Substitutions in a nanobody against a bacterial antidote protein

The target was an addiction module antidote protein from Candidatus Erwinia dacicola, possibly just one domain of it. Its site was a mostly helical surface flanked by loops, mixing basic side chains with nonpolar patches.

Target sequence: MTNKFNNQQEIVEYLNLQAESGYHRVLIAAIRTVVRDKGVDPVAREACMTIDEVGSTLSGKTEPSFSAILKITKALRLKLHFTIA

Starting nanobody sequence: EVQLVESGGGLVEAGGSLRLSCVASGLTSSDLDMAWFRQVPGQEREFVSHIDGFNWDTYYADSVKGRFTISRDNAKNAMYLQMNELKPDDTAVYYCAANDYAFPYYSDPKKYDFWGQGTQVTVSS

Folding the sequences together gives this model.
């Protein structure tokens, strides 16, 4: 187990950087890394999802439910926010 | 079909280092999750380390954290385990394992479809 992030600001910066590519697999893998760092069990509990549902949502090999992604990001204490490209 | 071959095992004194290699062949994708497990006769396989197939993030069993480092080299289709500060308790057969996707159960040997034949590591006192 590694402590990859020291605070929420580092998580936000990491996710925003990974999102810049526009390729969903890059962002999904970044979310997977954050979930692993926070712990899959507490994130799944907070998202009202099973551990299996969190796992399948974050595979990046299939199209995930957008609703499931939003539940996970909310469980990570993050808000979706848009900026002008 | 995916085939995994381990190498680099051997006999080493306590406090020493070894580097294990796992070379993969038969790949249709470079995105496989890969892991190291180890086994002492009469015991179940024990998780050692995992590396994410897509972004190469790493995870370690608590017993090896700070002493072992997993890495990979996609140009060579290889994964490595650098083992430092070896202890007699690290004595085991070390297995390379892979699966298309192992998260969140990356420490569960049943989650891995592909296995090498193992390499013996023996740490003497």
């Amino acid at each position: 187990m590694t402590n990859k992030f020291n605070n929420q600001q580092e998580i936000v910066e990491y996710l925003n950087l990974q999102a810049e590519s526009g390729y969903h697999r890059v962002l999904i893998a970044a979310i997977r890394t954050v979930v692993r760092d926070k712990g899959v069990d507490p994130v799944a509990r907070e998202a009202c999802m099973t551990i299996d549902e969190v796992g399948s949502t974050l595979s990046g090999k299939t199209e995930p439910s957008f609703s499931a992604i939003l539940k996970i990001t909310k469980a990570l204490r993050l808000k979706l926010h848009f900026t002008i490209a | 079909e995916v085939q995994l071959v381990e190498s680099g095992g051997g006999l080493v004194e306590a406090g020493g280092s070894l580097r294990l290699s796992c070379v993969a062949s038969g790949l249709t994708s470079s995105d496989l999750d890969m892991a190291w497990f180890r086994q002492v006769p009469g015991q179940e396989r024990e998780f050692v380390s995992h590396i994410d197939g897509f972004n190469w993030d790493t995870y370690y069993a608590d017993s090896v954290k700070g002493r072992f480092t997993i890495s990979r080299d996609n140009a060579k289709n290889a994964m490595y385990l650098q083992m430092n500060e070896l202890k007699p308790d690290d004595t085991a057969v070390y297995y390379c394992a892979a699966n298309d996707y192992a998260f969140p159960y990356y420490s569960d040997p049943k989650k891995y479809d592909f296995w090498g034949q193992g390499t013996q590591v023996t740490v003497s006192s």

All structures and binding effects were computed, not measured. Numbering runs sequentially along each chain, without an antibody scheme. Each design was compared with the parent sequence, the best so far. Substitutions always refer to the binder.

The first design was D57E+P104G. In CDR2, D57 hydrogen-bonded to target T33, while P104 in CDR3 rested on target V40, I51 and G55. The pair was predicted to make a much looser binder than the parent sequence. No reliable pose emerged, but glycine may have cost the loop both rigidity and nonpolar contact.

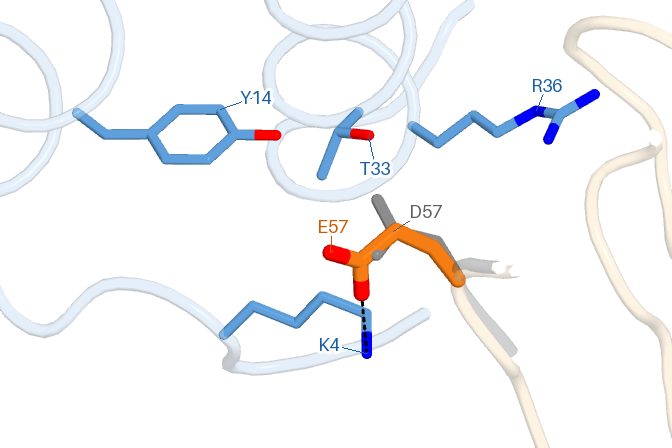
D57E near target K4, T33 and R36, with the old side chain gray, the new one orange and target residues blue. Dashes in these pictures mark polar contacts in a single prediction; the text counts only contacts that most of the models share.

P104V+Y105D+Y106D changed adjacent CDR3 residues. Beside the proline, Y105 touched target I51 and hydrogen-bonded to target D52, and Y106 lay against target R36. The modelled complex appeared less stable than the parent's. Its geometry was uncertain, though aspartate at 105 would plausibly suit neither a nonpolar nor an acidic neighbor.

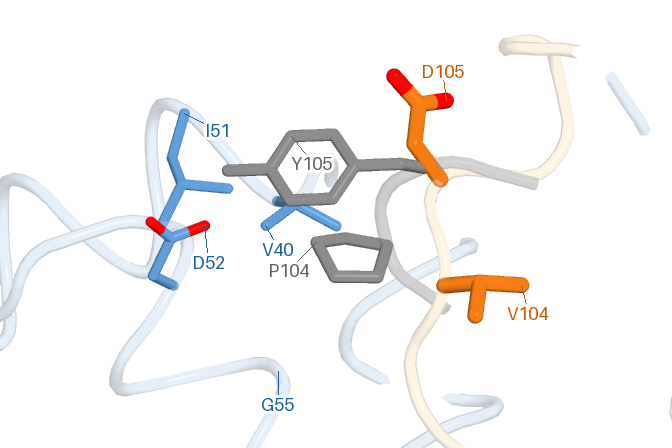
P104V and Y105D, overlaid on the parent pose, near target V40, I51 and D52.

D31K+D100K+Y105F altered that same Y105 and two salt bridges, from D31 in CDR1 to target R25 and from D100 in CDR3 to target K61. This binder was predicted to grip far worse. It could not be placed reliably, but both lysines would have faced like charges.

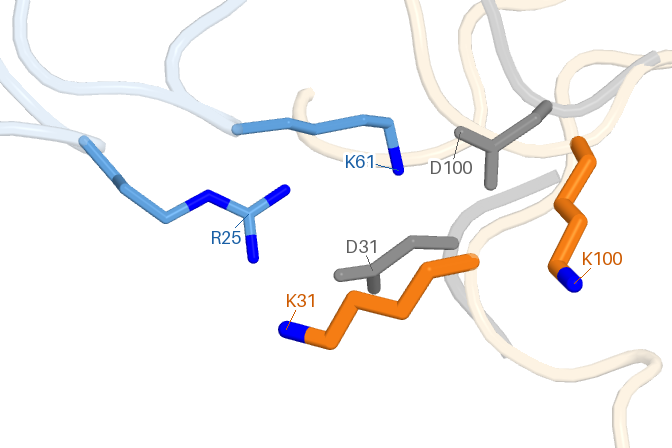
D100K and D31K, overlaid on the parent pose, near target R25 and K61.

F54M+D100K reversed the charge opposite target K61 and replaced a CDR2 ring that covered target R25, V26 and A29. The variant was expected to bind less strongly. With no dependable pose, either charge repulsion or the loss of a flat packing surface could have been responsible.

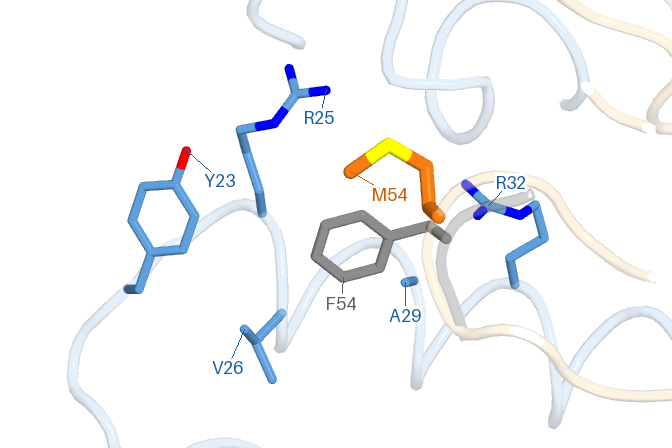
F54M near target R25, V26 and A29.

D57Q+Y59F changed the partner of target T33 and a CDR2 tyrosine lying against target M1 and R36. Predicted binding was severely impaired. The pose was unresolved, although losing an acid near a basic surface may have mattered.

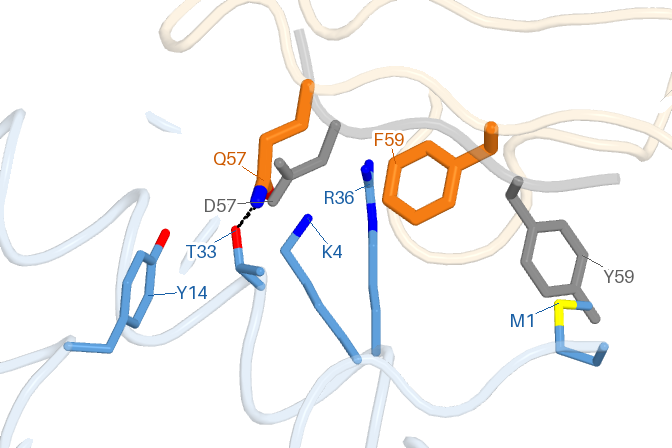
D57Q and Y59F near target M1, T33 and R36.

D31E+F54Q+D100F replaced the acids paired with target R25 and K61, plus the ring over target V26 and A29. The model suggested a much looser binder and gave no trustworthy pose. Glutamate kept its charge, so the lost ring and the lost acid at 100 seemed likelier causes.

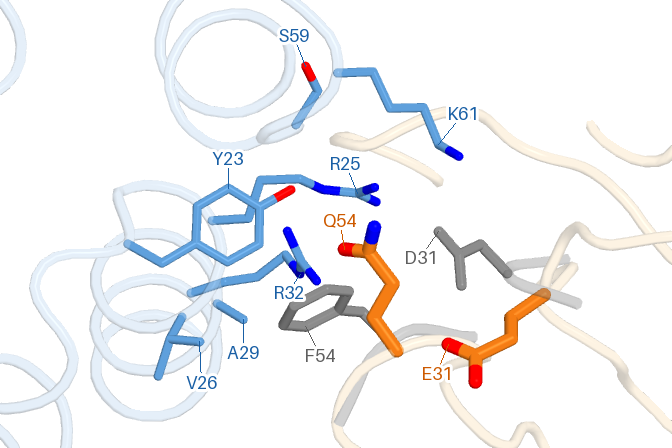
F54Q and D31E, overlaid on the parent pose, near target R25, V26 and A29.

D52N+Y101Q came next. Binder D52, in CDR2, formed a salt bridge with target R32. Y101, in CDR3, touched target R32 and K61 and hydrogen-bonded to the backbone of target G55, L58 and S59. The computed complex appeared far less stable. No pose was secure, but both a charge pair and aromatic packing had presumably been sacrificed.

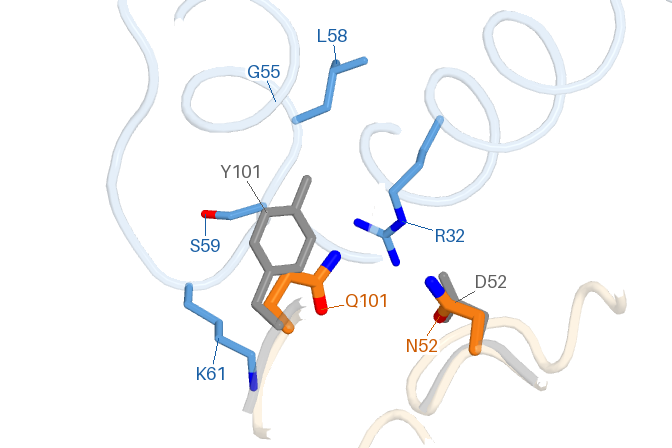
Y101Q and D52N, overlaid on the parent pose, near target R32, G55 and K61.

F54Y+D57S added a hydroxyl to the ring over target V26 and shortened the partner of target T33. This binder was predicted to grip worse. Its placement was doubtful, leaving open whether the added polarity or the missing acid hurt.

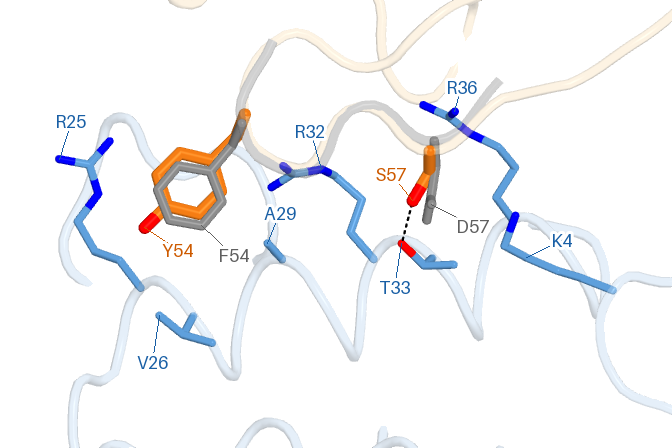
F54Y and D57S near target V26, A29 and T33.

D52V+F103W removed the acid paired with target R32 and enlarged a CDR3 ring nestled among target R32, R36, V40 and G55. The variant was expected to bind far less strongly. Without a credible pose, the lost salt bridge and crowding by tryptophan remained only possible explanations.

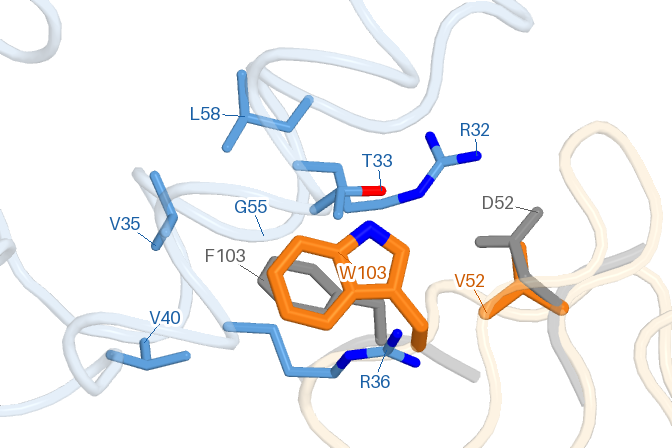
F103W and D52V, overlaid on the parent pose, near target R32, R36 and V40.

D33E+T58S changed a CDR1 residue and a CDR2 residue, neither in steady contact with the target. Predicted binding was improved, and this became the parent sequence. E33 formed a salt bridge with target R36, probably thanks to its longer reach, and the S58 backbone hydrogen-bonded to target K4. CDR3 also shifted: A102 settled against target R32 and S59, while Y101 left target R32 and G55. Neither substitution was tested alone, so the credit could not be divided.

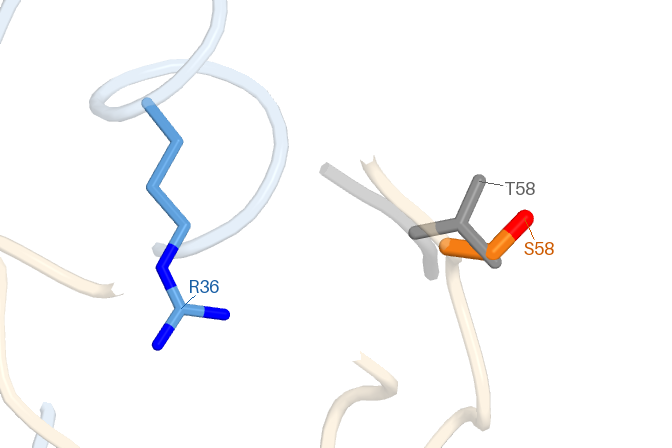
T58S, shown with target R36.

D31L+F103Y altered the salt bridge to target R25 and a residue whose backbone now hydrogen-bonded to target R36. The pair was predicted to make a much looser binder than the new parent. No convincing pose was found, but leucine could not have paired with arginine as an acid did.

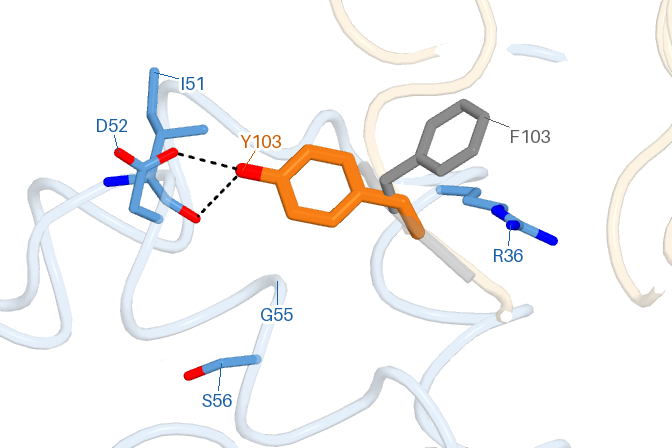
F103Y near target R36, I51 and D52.

D57N+A102T neutralized the partner of target T33 and enlarged the CDR3 alanine, which lay against target R32 and shared a backbone hydrogen bond with target S59. The modelled complex appeared far less stable. Its arrangement was uncertain, though a branched side chain may have obstructed that close backbone approach.

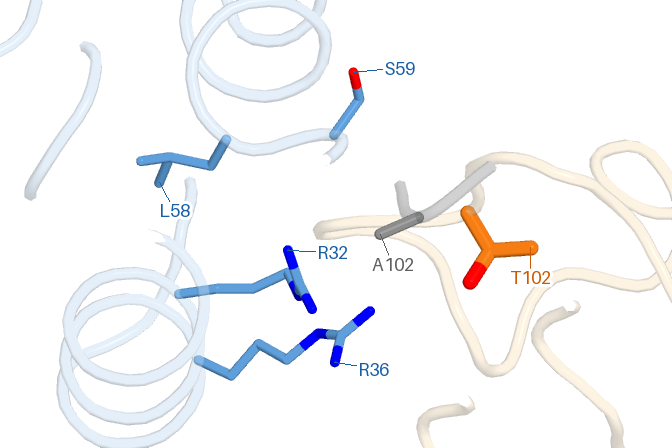
A102T, overlaid on the parent pose, near target R32 and S59.

N55G+D100K+Y105F changed three hydrogen-bonding residues. N55 in CDR2 bonded to target T33 and the backbone of target A29, the D100 backbone to target K61, and Y105, by this point, to target D41. This binder was predicted to grip far worse. The pose was unreliable, but glycine and phenylalanine lacked the polar groups that had probably anchored their predecessors.

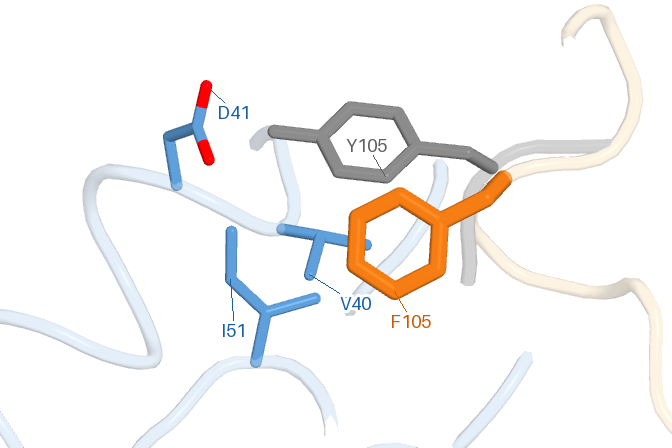
Y105F, overlaid on the parent pose, near target V40, D41 and I51.

D31E+Y59N+K111Q lengthened the acid paired with target R25, replaced a tyrosine resting on target T2, K4 and R36, and neutralized a CDR3 lysine that only grazed target D52. The variant was expected to bind far more strongly and became the parent sequence. E31 kept the salt bridge, N59 hydrogen-bonded to target K4, and Q111 made no lasting contact. Binder D57 traded its hydrogen bond with target T33 for a salt bridge with target K4, and Y105 gained packing against target D41. Removing the bulky ring may have let the lysine reach both polar partners, though no substitution was isolated.

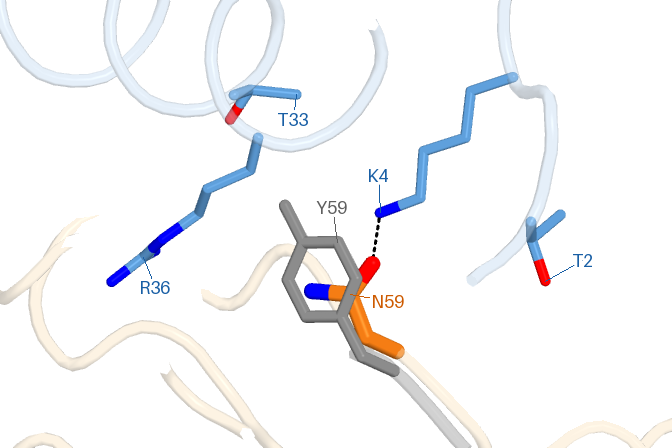
Y59N near target T2, K4 and R36.

D57E+F103Y+Y105E changed the acid paired with target K4, the residue backbone-bonded to target R36, and the tyrosine spanning target V40, D41 and I51. Predicted binding was severely impaired. E57 kept its salt bridge, and Y103 kept its backbone bond while adding a hydrogen bond to target D52. However, E105 merely brushed target V40, and binder N59 lost its bond to target K4. Swapping a well-packed ring for an acid near target D41 was a likely cost.

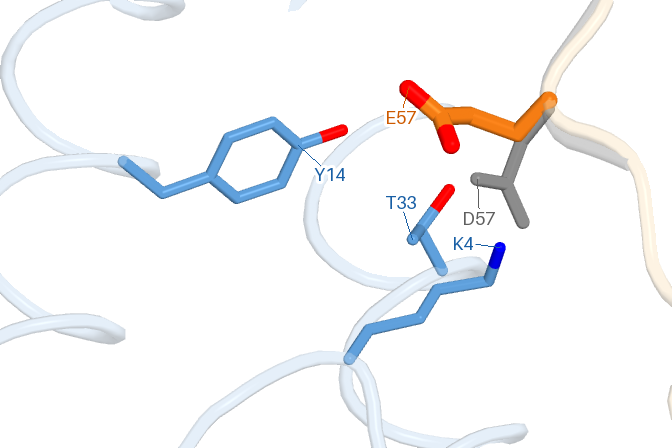
D57E near target K4, Y14 and T33.

E33K+Y101R put positive charges in place of the acid paired with target R36 and the ring against target K61. The model suggested a much looser binder. It offered no firm pose, but repulsion at both positions was plausible.

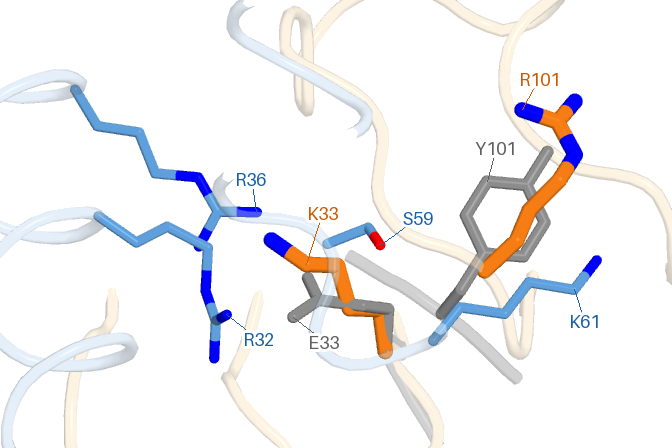
Y101R and E33K, overlaid on the parent pose, near target R36 and K61.

N55D+D57S+Y101N replaced the residues engaging target A29 and T33, target K4, and target K61, respectively. The computed complex appeared far less stable. D55 still touched target A29 but lost its hydrogen bonds, probably because aspartate has no donor for a backbone carbonyl. S57 lost the salt bridge and N101 scarcely reached target K61. A regained backbone bond from D100 to that lysine apparently could not compensate.

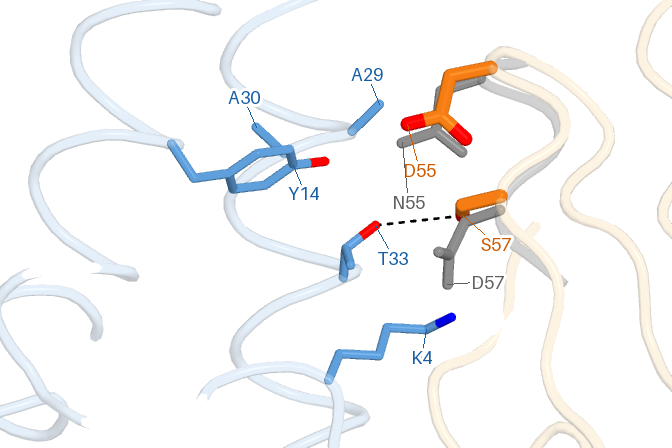
N55D and D57S near target K4, A29 and T33.

D57V+N59D+Y105H changed both side chains holding target K4 and the ring over target V40, D41 and I51. This binder was predicted to grip far worse. No pose could be trusted, but an acid at 59 seemingly did not make up for losing the one at 57 and shrinking the ring.

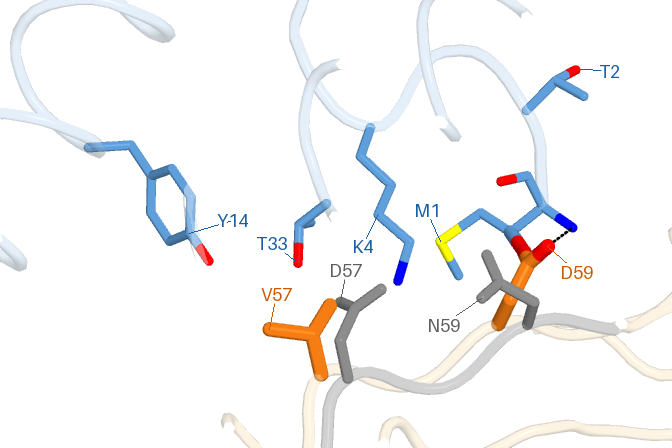
D57V and N59D near target K4 and T33.

H50R+D57F+F103Y altered a CDR2 histidine that skimmed target R36, the acid paired with target K4, and the residue backbone-bonded to target R36. The variant was expected to bind far less strongly. Its pose was undetermined, though adding a positive charge while removing an acid probably suited this basic patch poorly.

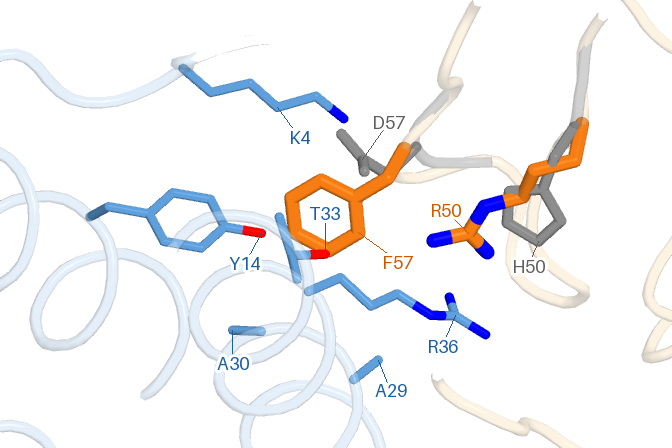
D57F and H50R, overlaid on the parent pose, near target K4, T33 and R36.

The best design overall carried D31E+D33E+T58S+Y59N+K111Q. It was predicted to bind far better than the starting nanobody, with moderate confidence in the interface.

Final sequence: EVQLVESGGGLVEAGGSLRLSCVASGLTSSELEMAWFRQVPGQEREFVSHIDGFNWDSNYADSVKGRFTISRDNAKNAMYLQMNELKPDDTAVYYCAANDYAFPYYSDPKQYDFWGQGTQVTVSS

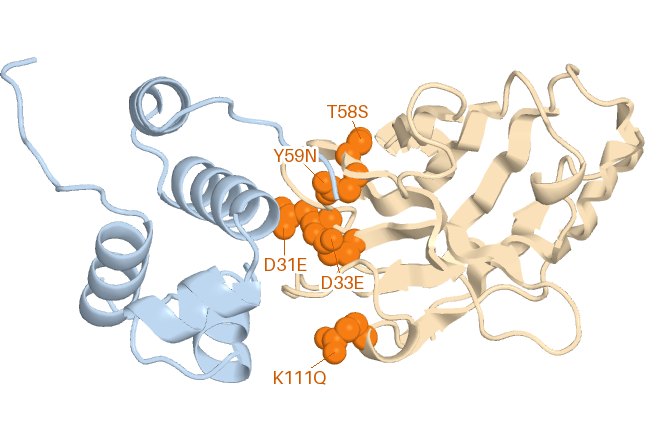
The final complex, with the target pale blue, the binder pale orange and side chains differing from the start as orange spheres.

The predictions favored acids facing the target's basic residues: binder E31 with target R25, E33 with target R36, D52 with target R32 and R36, and D57 with target K4. That lysine also engaged the backbone of binder S58 and the small amide of N59. Binder N55 supplied hydrogen bonds at target A29 and T33.

The favored packing came from binder F54 on target R25, V26 and A29, Y101 on target K61, a small A102 at target S59, and P104 and Y105 around target V40, with Y105 also bonding to target D41. Binder F103 and Y106 flanked target R36. The predictions argued against positive charges opposite the basic residues, shrinking the rings at 54, 101 and 105, enlarging F103, or replacing D57 or D100. Because substitutions always came in groups, these preferences remain inferences.